# Shaping a minibinder against a DUF4320 family protein

The target was a DUF4320 family protein from Bacillota, possibly a single domain of it.

Target sequence: MVTVVSFLSVFTTYLNLDHVCRRVVRVVELDGQVSDRAYDVFYQLKQQTGLSPEMTVENVEYCEDQKIQLRDTFTITMTYSYPFTIFTPSVSPPVVIEIPMKVSITGMSEHYWKLPE

The starting minibinder had 71 residues: NVSELIKLIAFARAMYPFAKSALKELEKAADDGEGSDEVKAIIFELRKQAKQLKQNIAFLEEDLELEKKSQ

Predicted starting complex, target first:
Amino acid sequence: MVTVVSFLSVFTTYLNLDHVCRRVVRVVELDGQVSDRAYDVFYQLKQQTGLSPEMTVENVEYCEDQKIQLRDTFTITMTYSYPFTIFTPSVSPPVVIEIPMKVSITGMSEHYWKLPE
Amino acid sequence: NVSELIKLIAFARAMYPFAKSALKELEKAADDGEGSDEVKAIIFELRKQAKQLKQNIAFLEEDLELEKKSQ
């Protein structure tokens, strides 16, 4: 039974991380920018889920100030170190192993930026 | 991406009745044999995880509908 609970906890944590990542990707797609709104959504979802993931933006070519041109792609990667408890014997402290979790989702900008020549 | 979400939802939906069934069996065993503090702690954690999984299924279904509308 402990194994079932531990597996479920890892799985639900992964699903939370995936959800946060997808919602941030959607905001960046709509704004065409890694905007203040995207960061606000990220921080709000961190509070709601109780997770403290790290967020990076990868595979992106910015045209200006974190702006992403219409139809250009970007990848948002979120990483989280899950504290997995192996056992809790009565005579010693529990053993905790950090399990790295990673979610990467690629989006496409839906915002046209009119730029100088 | 829709395909990935459909797979995750299917897996999460398969996991939920398993978690509920395991919880039901543990609760029955605790009632019949006088639950220990360890058994009660496991029941508490399993209830918490089942509730979280149900919420995650709801989130996944919302994400799927958003992805379908953007297609």
């Amino acid at each position: 039974m402990v194994t079932v609970v531990s597996f479920l906890s890892v799985f639900t944590t992964y699903l939370n991380l995936d959800h946060v990542c997808r919602r941030v990707v959607r905001v960046v797609e709509l704004d065409g920018q890694v905007s203040d709104r995207a960061y606000d959504v990220f921080y709000q979802l961190k509070q709601q889920t109780g997770l403290s993931p790290e967020m990076t933006v990868e595979n992106v070519e910015y045209c200006e100030d974190q702006k992403i041109q219409l139809r250009d792609t970007f990848t948002i990667t979120m990483t989280y170190s899950y504290p997995f408890t192996i056992f809790t014997p009565s005579v010693s402290p529990p053993v905790v192993i950090e399990i790295p979790m990673k979610v990467s989702i690629t989006g496409m900008s839906e915002h046209y930026w009119k730029l100088p020549e | 991406n829709v395909s990935e979400l459909i797979k995750l939802i299917a897996f999460a939906r398969a996991m939920y009745p398993f978690a509920k069934s395991a919880l039901k069996e543990l609760e029955k065993a605790a009632d019949d044999g006088e639950g220990s503090d360890e058994v009660k702690a496991i029941i508490f954690e399993l209830r918490k995880q089942a509730k979280q999984l149900k919420q995650n299924i709801a989130f996944l279904e919302e994400d799927l509908e958003l992805e379908k509308k953007s297609q």

The site lay mainly along one target helix, running from a hydrophobic stretch (Met1 to Leu15, interrupted by polar residues such as Ser9 and Thr12) through Asn16 and His19 to the basic Arg22, Arg23 and Arg26. The binder faced it with two helices. All structures and outcomes here were computed, and none was measured in a laboratory. Each mutant was made from, and compared with, the best design so far.

## 1. Asn56→Gln

Asn56, on binder helix 2, hydrogen-bonded to the backbone of target Thr12 and touched Leu15. Lengthening it to glutamine was predicted to weaken binding. Gln56 bonded to target Asn16 instead, while binder Leu53, Leu60 and Asp63 lost contacts, suggesting that the extra methylene disturbed the fit along the helix.

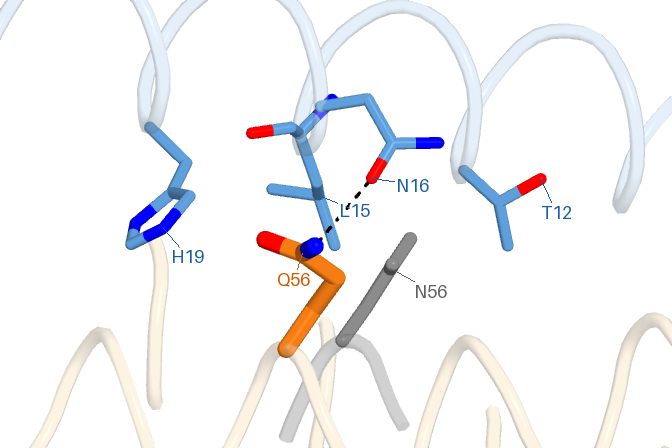
Asn56→Gln near target Thr12, Leu15 and Asn16, with the old side chain gray, the new one orange and target residues blue. These views use one predicted model apiece and draw its polar contacts as dashes; a bond that most other predictions lack is treated as absent in the text.

## 2. Phe59→Trp

Phe59, on helix 2, rested against target His19. The tryptophan mutant was a better predicted binder and became the best design so far. Its larger ring reached target Thr49 as well as His19, probably covering the surface more fully. Binder Asn56 also moved its hydrogen bond to target Asn16.

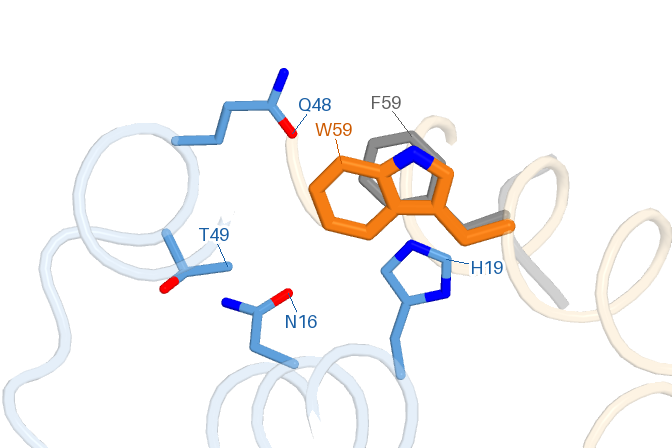
Phe59→Trp with target Asn16, His19, Gln48 and Thr49.

## 3. Leu5→Val, Phe11→Tyr, Gln52→Thr and Glu67→Leu

On helix 1, Leu5 touched target Arg22, and binder Phe11 met target Phe7 and Phe11. On helix 2, Gln52 touched target Thr12 and hydrogen-bonded to Asn16, while Glu67 had no consistent partner. Predicted binding hardly changed, and the mutant was set aside. The Phe7 contact and that Asn16 bond disappeared, and Leu67 only grazed Arg22. Either the losses mattered little or the substitutions offset one another.

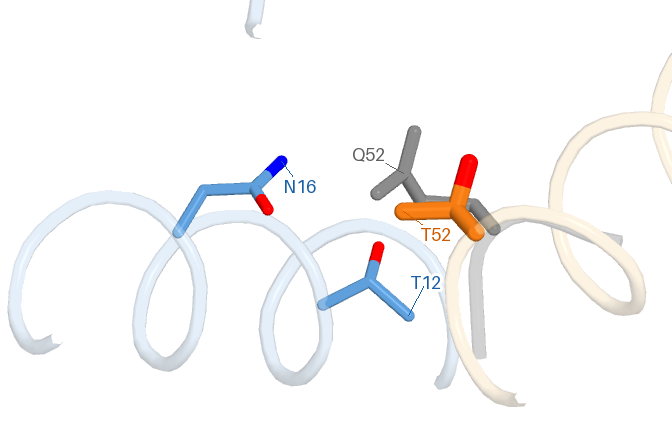
Gln52→Thr beside target Thr12 and Asn16.

## 4. Gln52→Glu

Binder Gln52, the partner of target Thr12 and Asn16, became an acid of similar shape. This mutant was expected to be a weaker binder. Both interactions survived, so the contacts offered no explanation, though partly burying a charge may have been costly.

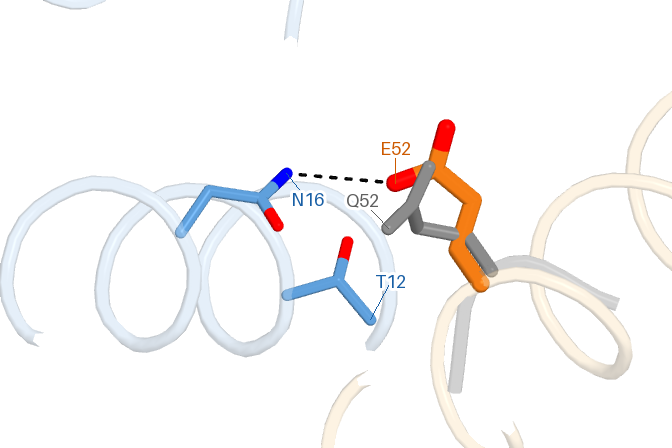
Gln52→Glu beside target Thr12 and Asn16.

## 5. Trp59→Ser

Serine replaced the binder ring that spanned target His19 and Thr49. By the model, the mutant was less likely to bind. Ser59 reached only His19, and binder Asn56 switched back to the backbone of target Thr12. Together with the phenylalanine comparison, this suggested that the position benefited from a ring large enough to reach Thr49.

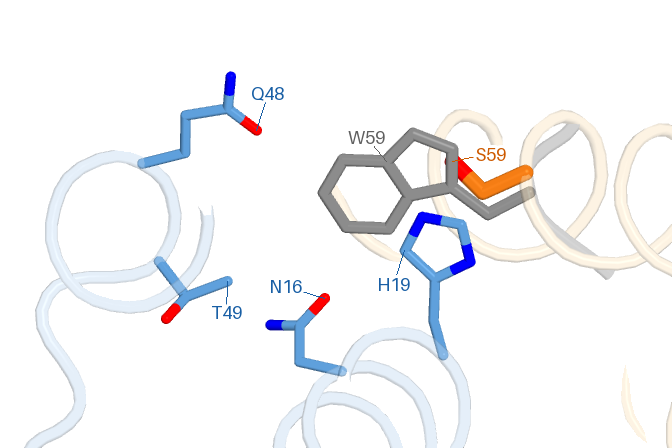
Trp59→Ser with target Asn16, His19, Gln48 and Thr49.

## 6. Leu8→Phe, Gln49→Asn, Leu66→Asp and Ser70→His

Binder Leu8, on helix 1, grazed target Leu15. On helix 2, Gln49 touched target Leu8 and Ser9 and hydrogen-bonded to Thr12, Leu66 lay against target Arg23, and Ser70 brushed target Arg26 and Glu110. Together the substitutions were predicted to strengthen binding, and all were carried forward.

Phe8 settled against target Tyr14 and Leu15, and Asn49 hydrogen-bonded to target Ser9 and the Val5 backbone. Asp66 formed a salt bridge with Arg23, while His70 only skimmed Glu110. Fuller packing, new hydrogen bonds and charge pairing were all plausible contributors, but none was isolated.

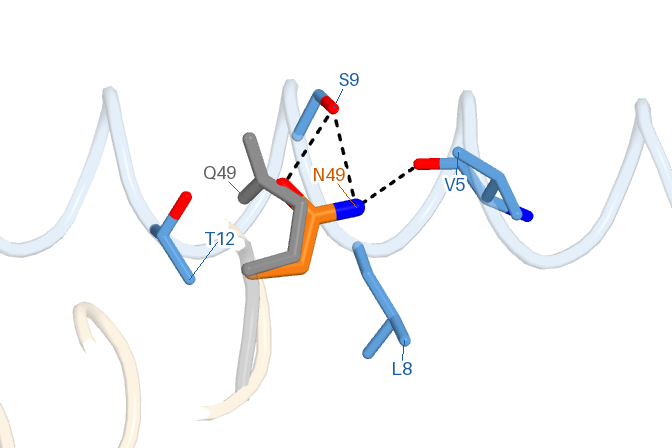
Gln49→Asn among target Val5, Leu8, Ser9 and Thr12.

## 7. Phe11→Gln

Binder Phe11, which lay against target Phe7 and Phe11, became a polar glutamine. The mutant was about as good a predicted binder and was not kept. Gln11 retained only the contact with target Phe11, which binder Met15 now also touched, perhaps in compensation.

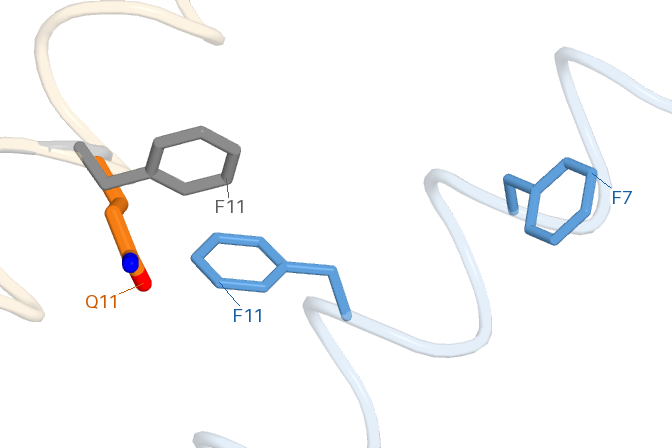
Binder Phe11→Gln opposite target Phe7 and Phe11.

## 8. Phe8→Ile, Leu26→Met, Leu46→Val and Glu67→Arg

On helix 1, Phe8 covered target Tyr14 and Leu15, and Leu26 met target Met1. On helix 2, Leu46 touched target Val5, and Glu67 grazed target Arg22. The result was a poorer predicted binder.

Met26 and Val46 kept their partners, but Ile8 lost Tyr14 and scarcely reached Leu15. Arg67 paired with target Glu29 while approaching the like-charged Arg26, and binder Glu4 lost its salt bridge to Arg22. Thinner packing and repulsion could each have contributed.

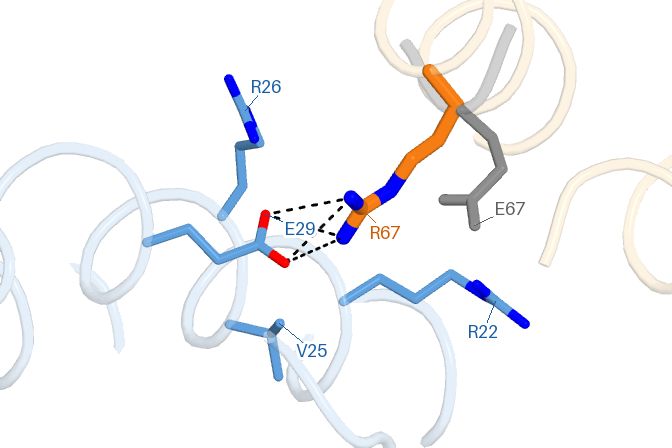
Glu67→Arg near target Arg22, Arg26 and Glu29.

## 9. Ile42→Ala, Leu46→His, Asn49→Phe and Asp63→Val

All four positions lay on helix 2. Ile42 and Leu46 touched target Val2 and Val5, respectively. Asn49 bonded to target Val5 and Ser9, and Asp63 to target His19 and Arg23. By the model, this mutant was far less likely to bind. It could not be placed reliably on the target, so its contacts were unknown. Changing hydrophobic and polar partners at both ends of the site probably removed too much support.

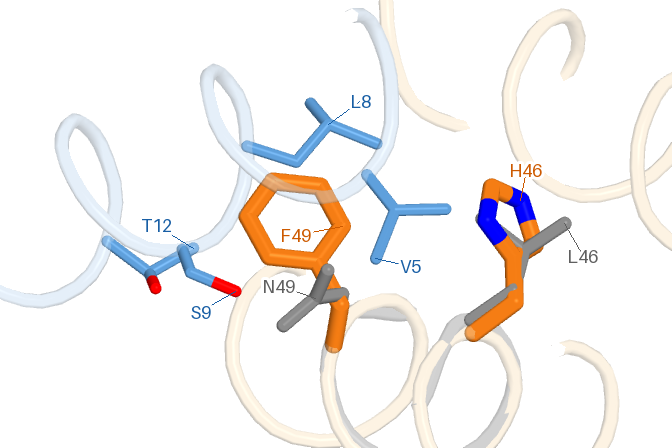
Asn49→Phe and Leu46→His laid onto the earlier design's pose, near target Val5, Leu8, Ser9 and Thr12.

## 10. Gln52→His

A histidine ring replaced the flexible binder amide beside target Thr12 and Asn16. The substitution was predicted to weaken binding. His52 kept Thr12 but lost the Asn16 bond, and binder Ala12, Ala22 and Leu46 lost hydrophobic contacts. The threonine-containing mutant had shed the same bond without net cost, so a wider shift in fit seemed the likelier cause.

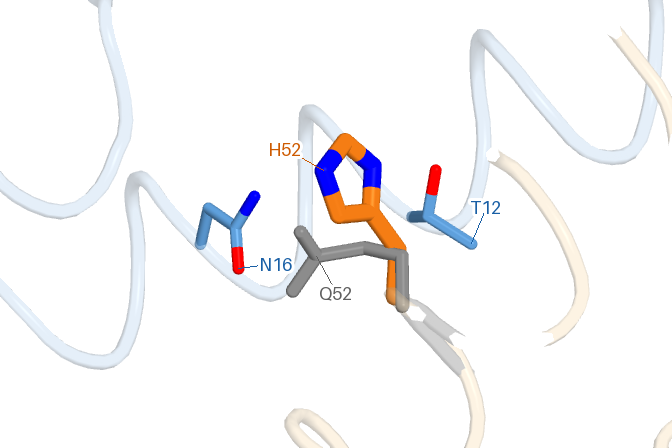
Gln52→His beside target Thr12 and Asn16.

## 11. Phe11→Glu, Asn56→Gln, Asp66→Glu and Glu67→Gln

Binder Phe11 met target Phe7 and Phe11, and Asn56 engaged target Thr12, Leu15 and Asn16. Asp66 paired with target Arg23, and Glu67 brushed target Arg22. This mutant was expected to be a much weaker binder.

Glu11 lost Phe7, Gln56 added a bond to the Thr12 backbone, Glu66 switched to target Arg26, and Gln67 had no lasting contact. As in the earlier Asn56→Gln mutant, binder Leu60 lost Leu15. That disturbance and a charge beside an aromatic patch were possible causes, but could not be separated.

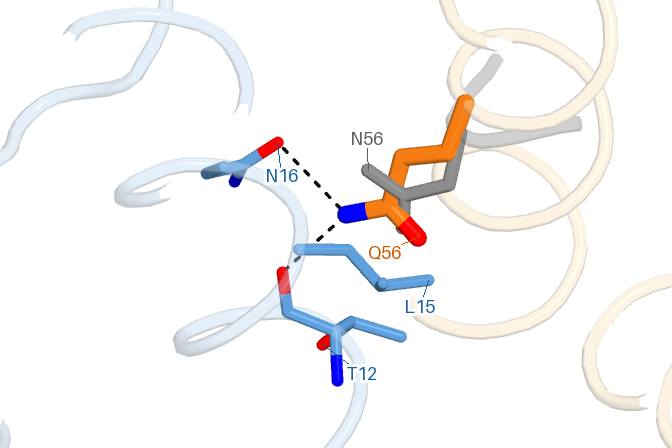
Asn56→Gln with target Thr12, Leu15 and Asn16.

## 12. His70→Ser

His70, at the end of helix 2, skimmed target Glu110. Restoring serine left predicted binding essentially unchanged, and histidine stayed. Ser70 only brushed target Arg26, suggesting that the gain in mutant 6 came from its other substitutions.

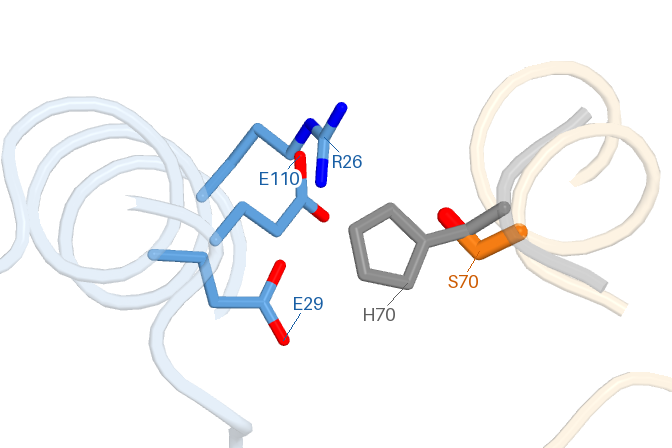
His70→Ser near target Arg26, Glu29 and Glu110.

## 13. Phe18→Leu, Glu45→Tyr, Leu46→Phe and Glu67→Asp

Phe18, on helix 1, touched target Val4. On helix 2, Glu45 and Leu46 met target Val5, and Glu67 grazed target Arg22. The combination made a poorer predicted binder.

Tyr45 gained a hydrogen bond to target Ser9, Phe46 reached target Leu8, and Asp67 formed a salt bridge with Arg22. However, Leu18 lost Val4, and binder Asn49 lost its bond to the Val5 backbone. The new contacts may have come at the expense of more useful ones.

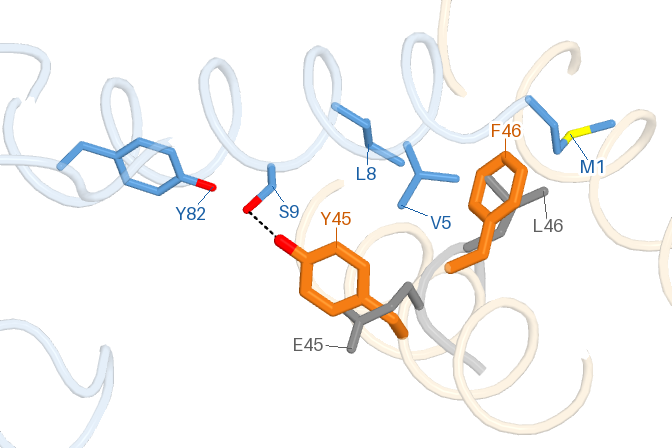
Leu46→Phe and Glu45→Tyr near target Val5, Leu8 and Ser9.

## 14. Phe11→Trp

The binder ring facing target Phe7 and Phe11 was enlarged. By the model, binding was about equally likely, so phenylalanine remained. Trp11 touched only target Phe11, again joined by binder Met15, and the added bulk apparently offered no advantage.

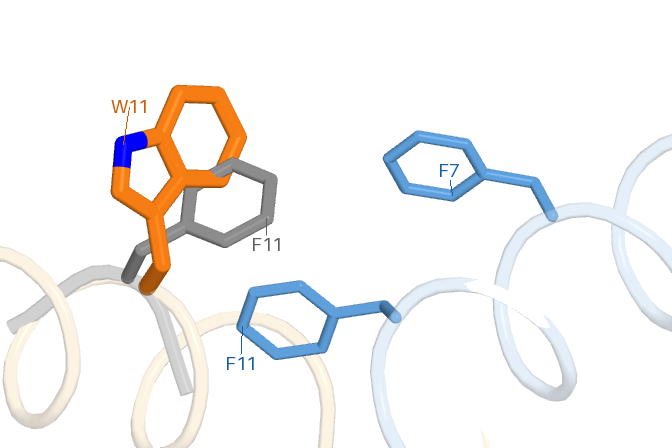
Binder Phe11→Trp opposite target Phe7 and Phe11.

## 15. Phe11→Met

Flexible methionine replaced the same binder ring against target Phe7 and Phe11. This made no clear difference to predicted binding and was not adopted. Met11 kept target Phe11 and lost Phe7, further evidence that the Phe7 contact was dispensable.

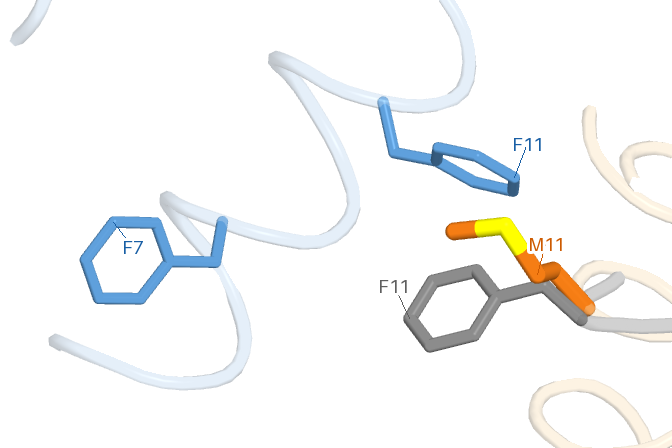
Binder Phe11→Met opposite target Phe7 and Phe11.

## 16. Leu26→Tyr

Leu26, on helix 1, touched target Met1 at the edge of the site. With tyrosine there, the mutant was expected to be a stronger binder and became the best design so far. Tyr26 still touched Met1, which gained binder Ile42 as a neighbour and lost Ala22. A side chain combining packing surface with a polar tip may have suited this edge.

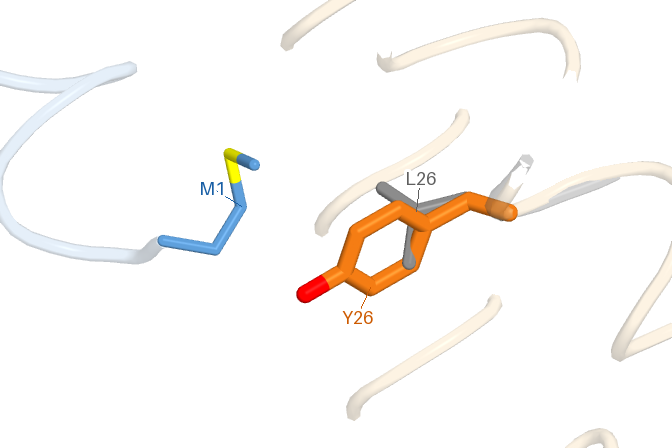
Leu26→Tyr beside target Met1.

## 17. Tyr26→Gln

The binder ring against target Met1 gave way to an amide. The mutant was a comparable predicted binder, and tyrosine was retained. Gln26 also touched Met1, suggesting that an aromatic ring was unnecessary and another long, polar-tipped side chain could serve.

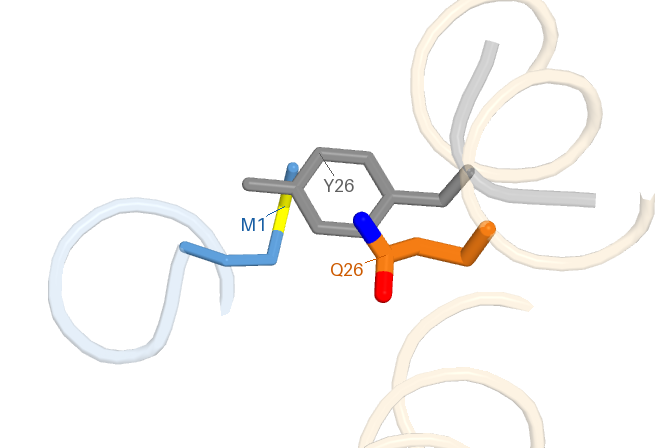
Tyr26→Gln beside target Met1.

## What the predictions favored

The best design overall was mutant 16: NVSELIKFIAFARAMYPFAKSALKEYEKAADDGEGSDEVKAIIFELRKNAKQLKQNIAWLEEDLEDEKKHQ

It carried Leu8→Phe, Leu26→Tyr, Gln49→Asn, Phe59→Trp, Leu66→Asp and Ser70→His. It was a far better predicted binder than the start, with a confidently modelled interface.

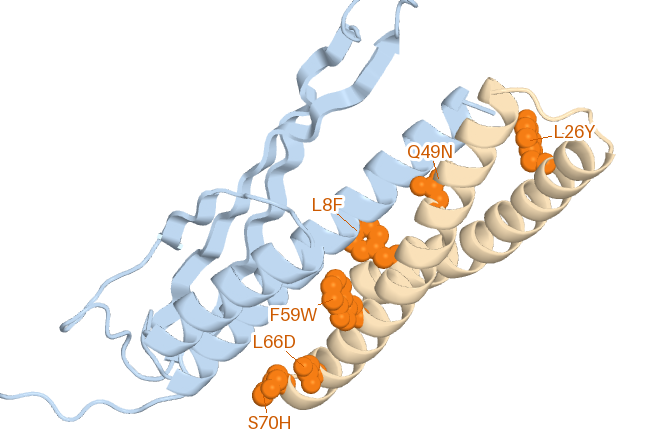
The final complex, with the target pale blue, the binder pale orange and side chains that differ from the start as orange spheres.

Binder helix 2 carried most of the interface. Along the target's hydrophobic stretch, the favored design placed nonpolar Ile42, Leu46, Leu53 and Leu60, supported by Phe8 and Phe18 from helix 1. Neutral amides at binder positions 49, 52 and 56 met target Ser9 and Asn16, while acids at 4, 63 and 66 paired with target Arg22 and Arg23. The clearest preferences, drawn from single substitutions, were a large tryptophan at 59, glutamine at 52, the shorter asparagine at 56, and tyrosine or glutamine at 26. Binder position 11 accepted varied uncharged side chains, and 70 took histidine or serine.

The predictions argued against a small residue at binder position 59, glutamate or histidine at 52, and a longer amide at 56. With less certainty, because those substitutions came in groups, they also disfavored removing the rings at 8 and 18, placing a charge at 11, adding arginine near target Arg26, or replacing several helix 2 contacts with unlike chemistry at once.